Engineer: The target is 3-dehydroquinate dehydratase from Streptomyces coelicolor: PRSLANAPIMILNGPNLNLLGQRQPEIYGSDTLADVEALCVKAAAAHGGTVDFRQSNHEGELVDWIHEARLNHCGIVINPAAYSHTSVAILDALNTCDGLPVVEVHISNIHQREPFRHHSYVSQRADGVVAGCGVQGYVFGVERIAALAGAGSARA

The starting minibinder is: SLEEQLEDVKVNIANAEASLEYNRKYYDARGNTPDGKGKFPIVAAAYEEQIAQFKKRRAELKRQIAAQ

Predicted structure:
Amino acid sequence: PRSLANAPIMILNGPNLNLLGQRQPEIYGSDTLADVEALCVKAAAAHGGTVDFRQSNHEGELVDWIHEARLNHCGIVINPAAYSHTSVAILDALNTCDGLPVVEVHISNIHQREPFRHHSYVSQRADGVVAGCGVQGYVFGVERIAALAGAGSARA
Amino acid sequence: SLEEQLEDVKVNIANAEASLEYNRKYYDARGNTPDGKGKFPIVAAAYEEQIAQFKKRRAELKRQIAAQ
């Protein structure tokens, strides 16, 4: 199977994250998505690995990228944004990725926000959830994928 | 083995170079940064540093294999 040594971590970002750093900085902070990508590159490099970092506002595009990760990547870090709370399609796509480590990230602590944000479909498949740790949550996600992909995951 | 590690680092270089090129095309063509100022130099610097580290590792592995 693929490992961090020979396949990238797919890092997926859902709707509106292209505007990170400009909207609701009291909730999401001032870092941009480019800043997040740079942090992820550095985190993966510390473990000898690479990232494939993408963002889309389109649910279907995220689904297609999950299918790509199913075949070509060593794990997925996903911040599904609003689709966390609505997308069975993304959940079902992730469920096709048998054996692939998946870590879900939320910049804010969604459990302190509106009740409709307290439930995430993605969490039903994710091997871990990082919420409320700011952009550092992505670094934690990369490190968790590195441990799961590099150590031979016990997930089965 | 050292040979397996060398092949892995070659793959990592190729992946990192592909990501850098994808980002160059994507950000240049679309201007897709939230602040409107274009953040590709920050992203490029991160990938370029990673590529340099892998190339250094590749050279080290080649020397170790030659010394066997």

Analyst: Every structure here, and every verdict on whether a mutation helps, harms or preserves binding, is computed rather than measured.

Engineer: What happens with D8I, N15W and Y47V in the binder?

Analyst: The design scores far below the starting sequence and has no reliable pose. Originally, D8 and N15 on helix 1 rest against target A5 and T50, while Y47 on helix 2 hydrogen-bonds to target E37 and touches V41. Valine cannot make that bond, though any of the mutations could be responsible.

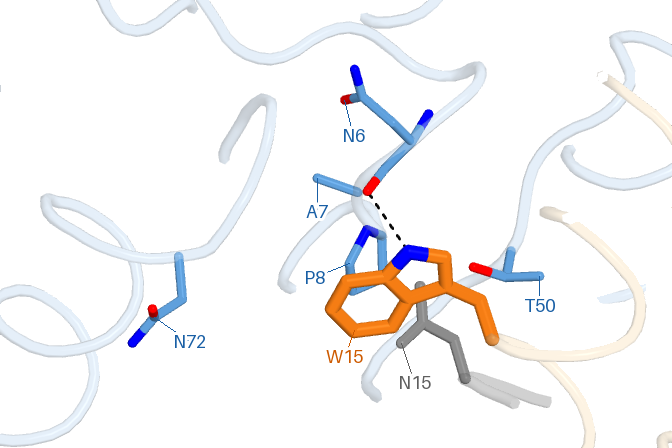
N15W near target P8 and T50, with the old side chain gray, the new one orange and target residues blue. Dashes in these pictures mark polar contacts in a single prediction; a bond that most other predictions lack is treated as absent in the text.

Engineer: What about D35E, in the binder's loop?

Analyst: Predicted binding is far stronger, and this becomes the parent sequence. D35 has no steady partner, whereas E35 hydrogen-bonds to target N18 and lies against it, which may anchor the loop. Binder N15, Y22 and Y47 also gain contacts with target P8, R54 and V51, respectively.

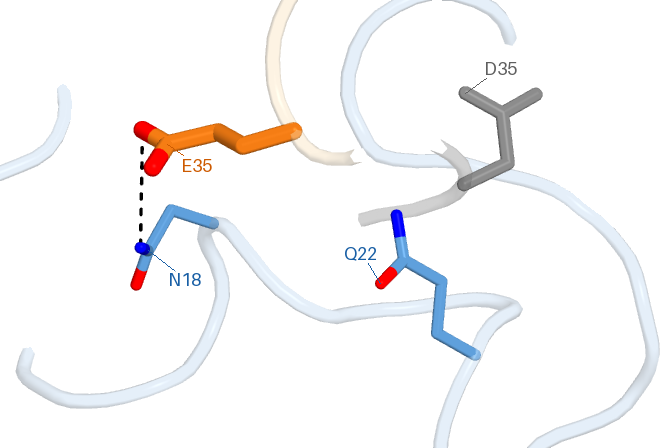
D35E near target N18 and Q22, with the old binder laid onto the new pose.

Engineer: And adding V11E, I42K and Q50H?

Analyst: That comes out far behind in the prediction, with no dependable placement on the target. In the parent sequence, V11 touches target N6, I42 grazes the target helix around A38, and Q50 hydrogen-bonds to the backbone of target V41 and G49. The new charges or histidine's different geometry could disturb this fit.

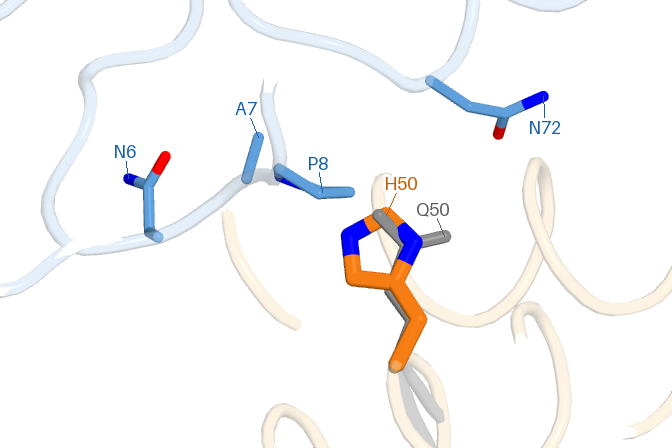
Q50H with target N6, A7, P8 and N72, the old binder overlaid on the new pose.

Engineer: How do D8N and I42S fare?

Analyst: They underperform badly in silico. N8 touches target A5 as aspartate does, and S42 still brushes target A38. However, binder K39 loses target T32 and A34, and binder V43 also leaves A34. The start of helix 2 may shift, but neither mutation is isolated.

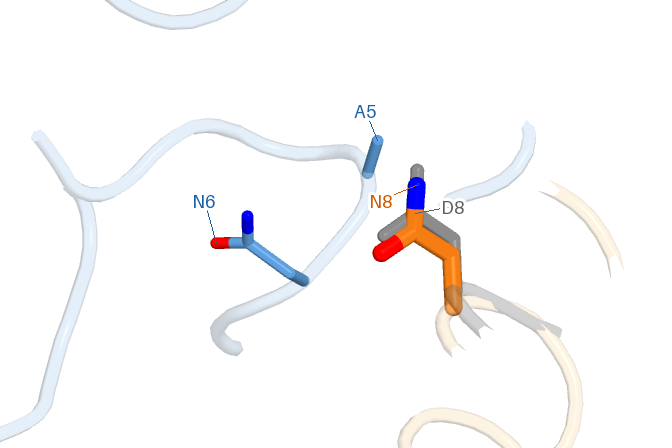
D8N beside target A5 and N6.

Engineer: What does N12Q do on helix 1?

Analyst: It is predicted to bind much more weakly. Glutamine keeps asparagine's hydrogen bonds to the backbone of target A5 and G48, and its contact with T50. Binder N15 gains a bond to target T50 but leaves P8, and binder Y22 leaves target R54. Perhaps accommodating the longer side chain displaces the helix.

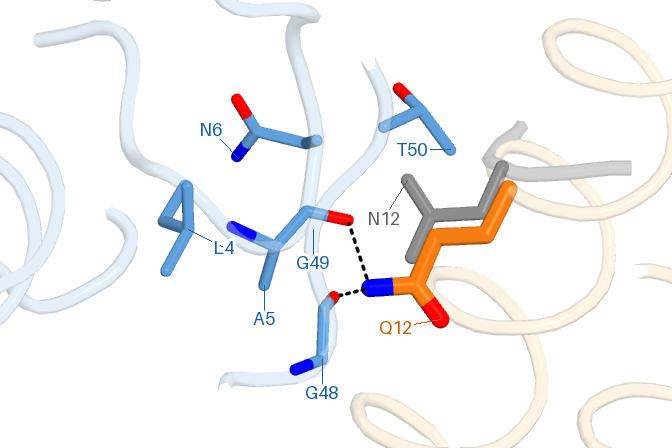
N12Q among target A5, G48 and T50.

Engineer: And A16G, a turn further along?

Analyst: This scores far below the parent sequence. A16 only grazes target T50, and glycine has no steady contact. Binder S19 loses its bond to the backbone of target V51, while binder V11 and N15 lose target N6 and P8. In this sequence, the helix may sit differently without the methyl group.

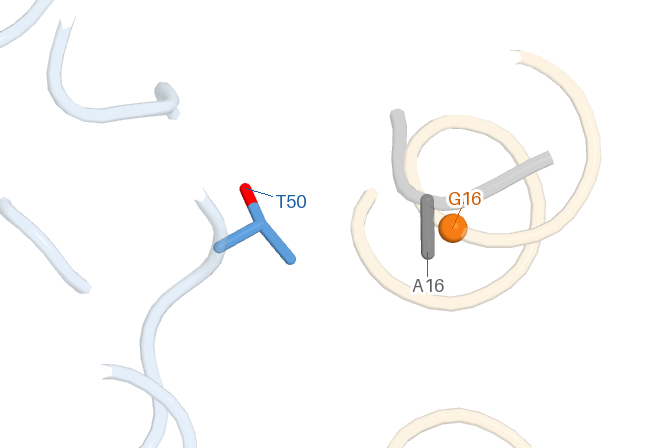
A16G beside target T50.

Engineer: What about Q5E with Y22R?

Analyst: The pair outperforms in silico and is carried forward. Position 5 has no steady target contact either way. R22, on helix 1, lies against target R54 as tyrosine does, but brings positive charges close together, and binder N15 loses target T50. These contacts do not explain the gain.

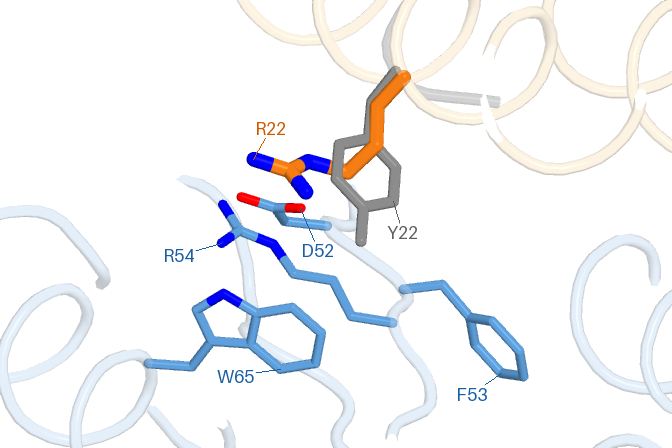
Y22R near target D52, R54 and W65.

Engineer: Suppose helix 1 takes A16G, L20Q and N23Q together.

Analyst: The design comes out slightly ahead in the prediction and becomes the parent sequence. Q23 keeps the hydrogen bond to target E37 and adds packing against it, plausibly through its extra length. G16 skims target T50, position 20 stays off the target, and binder D8 gains a bond to target N6. No single mutation earns the credit, and glycine's earlier cost seems to depend on context.

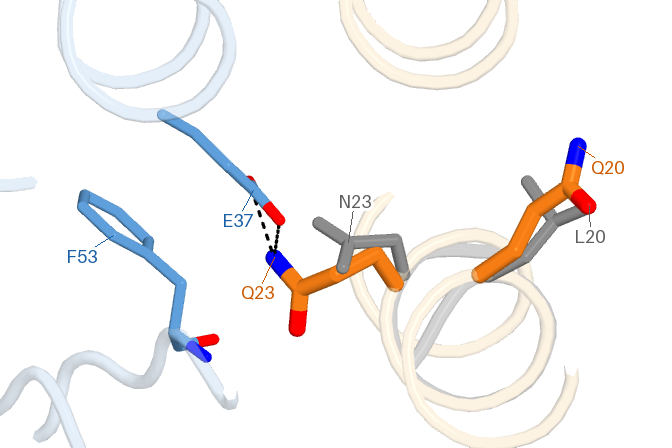
N23Q and L20Q with target E37 and F53.

Engineer: How about S1W and N12S?

Analyst: Predicted binding is about the same, so the parent sequence stays. Position 1 has no steady partner before or after. S12 gives up the bonds to the backbone of target A5 and G48, leaving only glancing contact. Together with N12Q, this suggests that the site tolerates shortening better than lengthening.

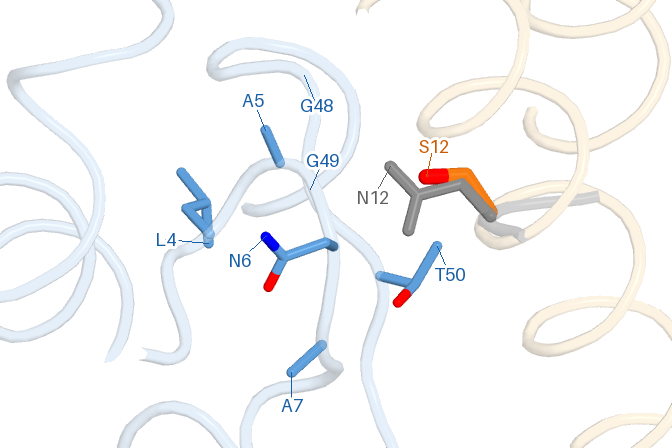
N12S among target A5, G48 and T50.

Engineer: And Q20F with Q50N?

Analyst: They score level with the parent sequence and are not kept. F20 remains off the target. The shorter N50 still rests on target V41 and A45 but loses the backbone bonds to V41 and G49. Those may be dispensable, or offset by new bonds from binder N12 and N15 to the backbone of target L4 and N6.

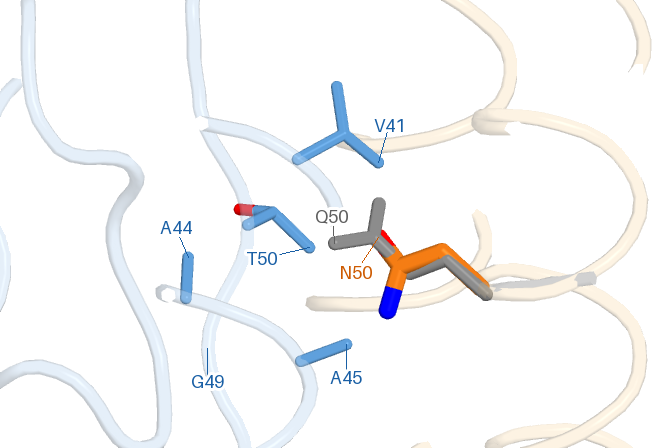
Q50N near target V41, A45 and G49.

Engineer: What comes of R22D, Y27M and Y47K?

Analyst: Predicted binding is far weaker, and no trustworthy pose emerges. In the parent sequence, R22 meets target R54, Y27 brushes target L33, A34 and E37, and Y47 bonds to target E37 while covering V41. Lysine could complement that glutamate but lacks the ring's broad surface. Both designs replacing Y47 lose their pose, though neither isolates it.

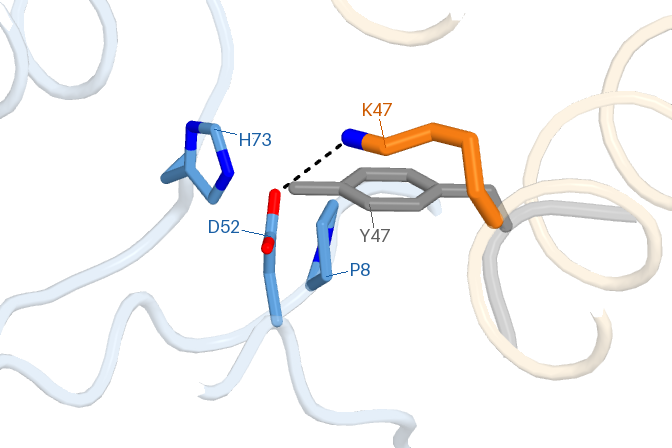
Y47K with target P8, D52 and H73, the old binder superimposed on the new pose.

Engineer: What does Q53W do on helix 2?

Analyst: It makes little difference in silico, so Q53 stays. Glutamine's bond to the backbone of target A45 gives way to tryptophan lying against S153, A154 and R155 near the target's C-terminus. The new packing may roughly balance the lost bond.

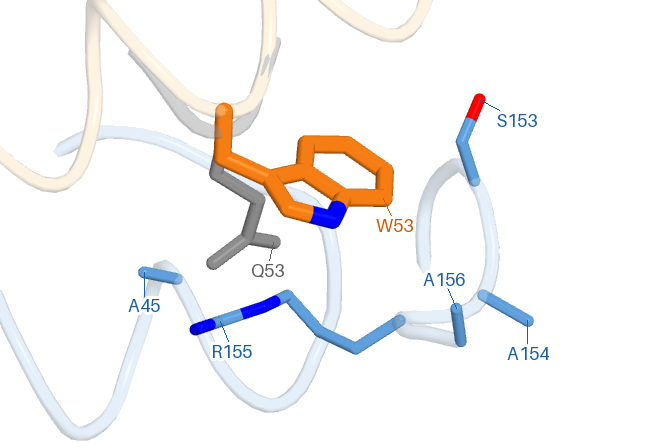
Q53W with target A45, S153, A154 and R155.

Engineer: And E35Y in the loop?

Analyst: That is predicted to bind more weakly. Tyrosine keeps contact with target N18 and L19 but lacks glutamate's hydrogen bond to N18, and binder D8 loses target N6. Packing alone seems a poor substitute for a carboxylate that can accept a bond from the target's asparagine.

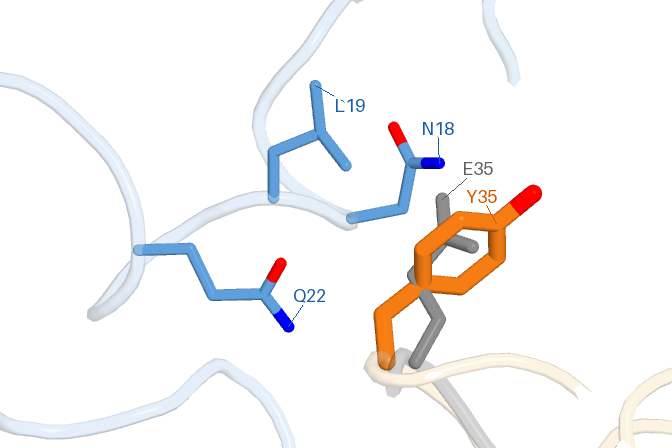
E35Y beside target N18, L19 and Q22.

Engineer: How do Q23K and K39Q compare?

Analyst: They come out behind in the prediction. K23 forms a salt bridge with target E37 and bonds to the backbone of F53. Q39 retains contact with target T32 and A34, adding a bond to T32. These favorable-looking contacts do not explain the decline, though binder D8 and V11 both lose target N6.

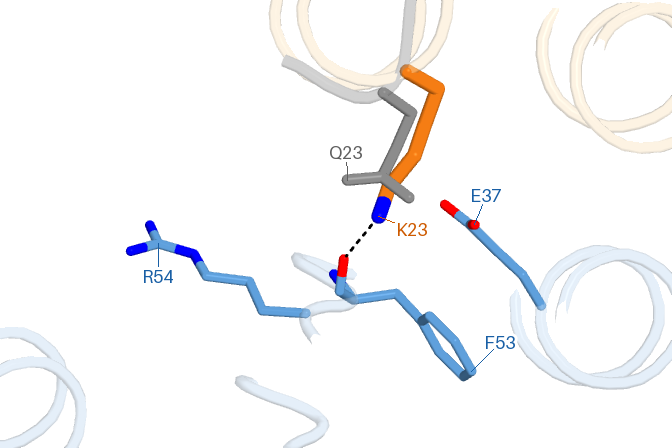
Q23K near target E37, F53 and R54.

Engineer: What if E35D restores the loop's aspartate?

Analyst: Predicted binding is essentially unchanged, and E35 stays. Unlike in the starting design, aspartate now hydrogen-bonds to target N18, and it also touches L19. That suggests the bond matters more than side-chain length, with either acid able to supply it in this background.

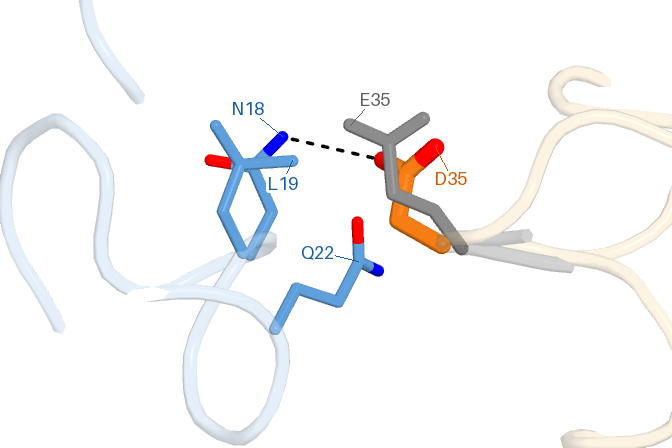
E35D beside target N18, L19 and Q22.

Engineer: What about D8L, P34Q and K39V?

Analyst: The design underperforms by a wide margin in silico. L8 keeps target A5 but loses the bond to N6, and V39 loses lysine's contacts with target T32 and A34. In the loop, where proline only brushes target Q22, Q34 bonds to the backbone of target L20 and meets Q22 and T32. The losses may outweigh these gains, but the mutations' effects cannot be separated.

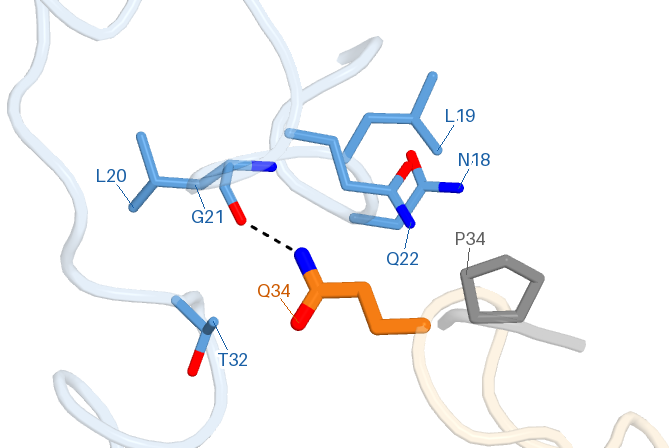
P34Q among target L20, Q22 and T32.

Engineer: And V43Y on helix 2?

Analyst: It scores far below the parent sequence. Valine fits against A34 and E37 on the target helix, while tyrosine keeps only E37. Binder D8 and E35 also lose target N6 and L19, respectively. The ring is probably too bulky where the helices approach closely.

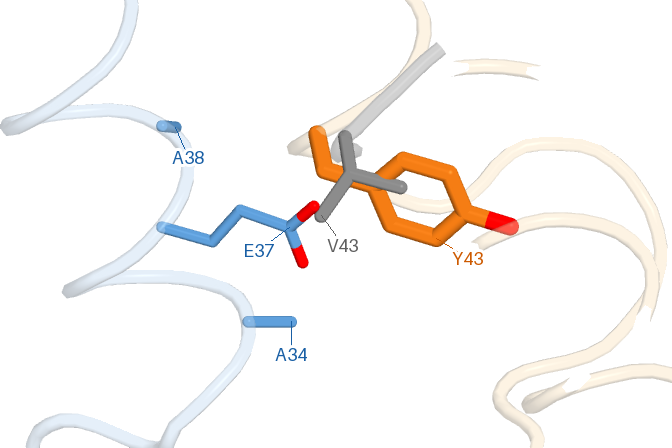
V43Y against target A34, E37 and A38.

Engineer: What happens with R22Y and F54E?

Analyst: They are predicted to bind much more weakly. Y22 only skims target F53, R54 and W65. F54 covers target G48, G49 and T50, whereas E54 scarcely reaches G48. Glycines expose backbone that suits a flat ring, so losing phenylalanine plausibly hurts, although the change at position 22 may contribute.

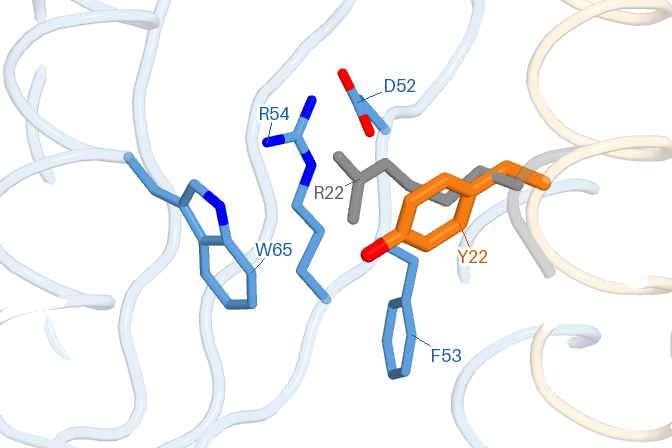
R22Y near target F53, R54 and W65.

Engineer: And G16A with E35Y?

Analyst: This comes out behind in the prediction. Position 16 grazes target T50 either way, while Y35 touches target L19 but loses N18. Binder Q50 also loses its bond to the backbone of target V41. E35Y underperforms alone too, so it is the likelier cause, and alanine does not rescue it.

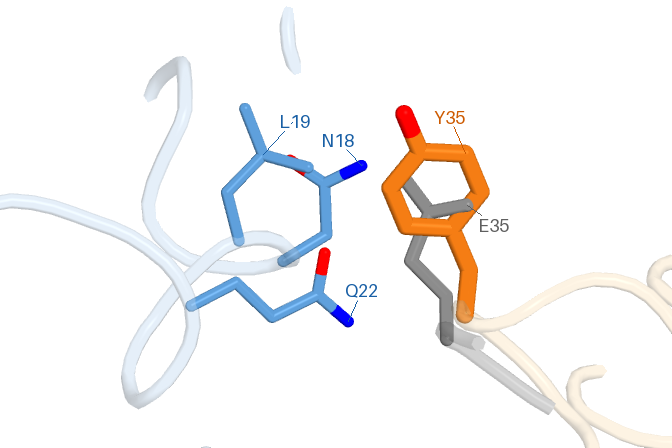
E35Y with target N18, L19 and Q22.

Engineer: Which design is best overall?

Analyst: The one carrying Q5E, A16G, L20Q, Y22R, N23Q and D35E. Its predicted binding is far stronger than the starting design's, and its interface is confidently modelled: SLEEELEDVKVNIANGEASQERQRKYYDARGNTPEGKGKFPIVAAAYEEQIAQFKKRRAELKRQIAAQ

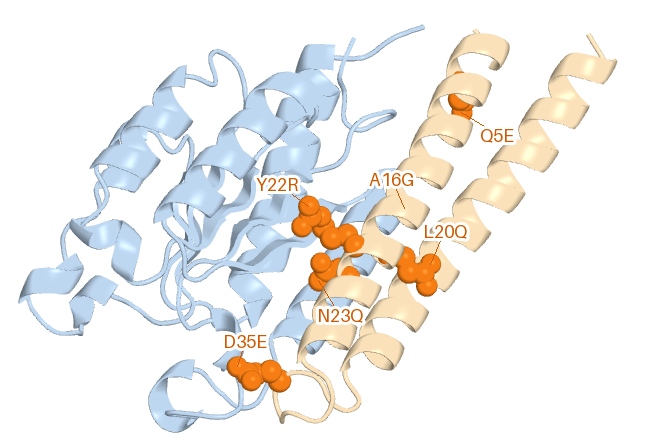
The whole final complex, with the target pale blue, the binder pale orange and side chains that differ from the start as orange spheres.

Engineer: What does this target want from a binder?

Analyst: The predictions favor an acidic residue at loop position 35 that hydrogen-bonds to target N18. Along helix 2, they favor a long K39 against target T32 and A34, a compact V43 against target A34 and E37, and aromatic rings at Y47, over target E37 and V41, and F54, over target G48 to T50. Of those helix positions, only 43 is changed alone. Either amide serves at position 50, beside target V41 and A45.

On helix 1, the favored contacts are mostly polar: D8 with target N6, N12 and S19 with the target backbone, Q23 with target E37, and Y26 with target Q55. Serine appears acceptable at 12, as does arginine at 22 despite nearby target R54. Binder positions 1, 20 and 53 tolerate large aromatics.

The predictions argue against lengthening residue 12, putting tyrosine at 35 or 43 and, less certainly, replacing the rings at 47 and 54. They also favor preserving contacts across the whole interface over adding a local bond or salt bridge at their expense.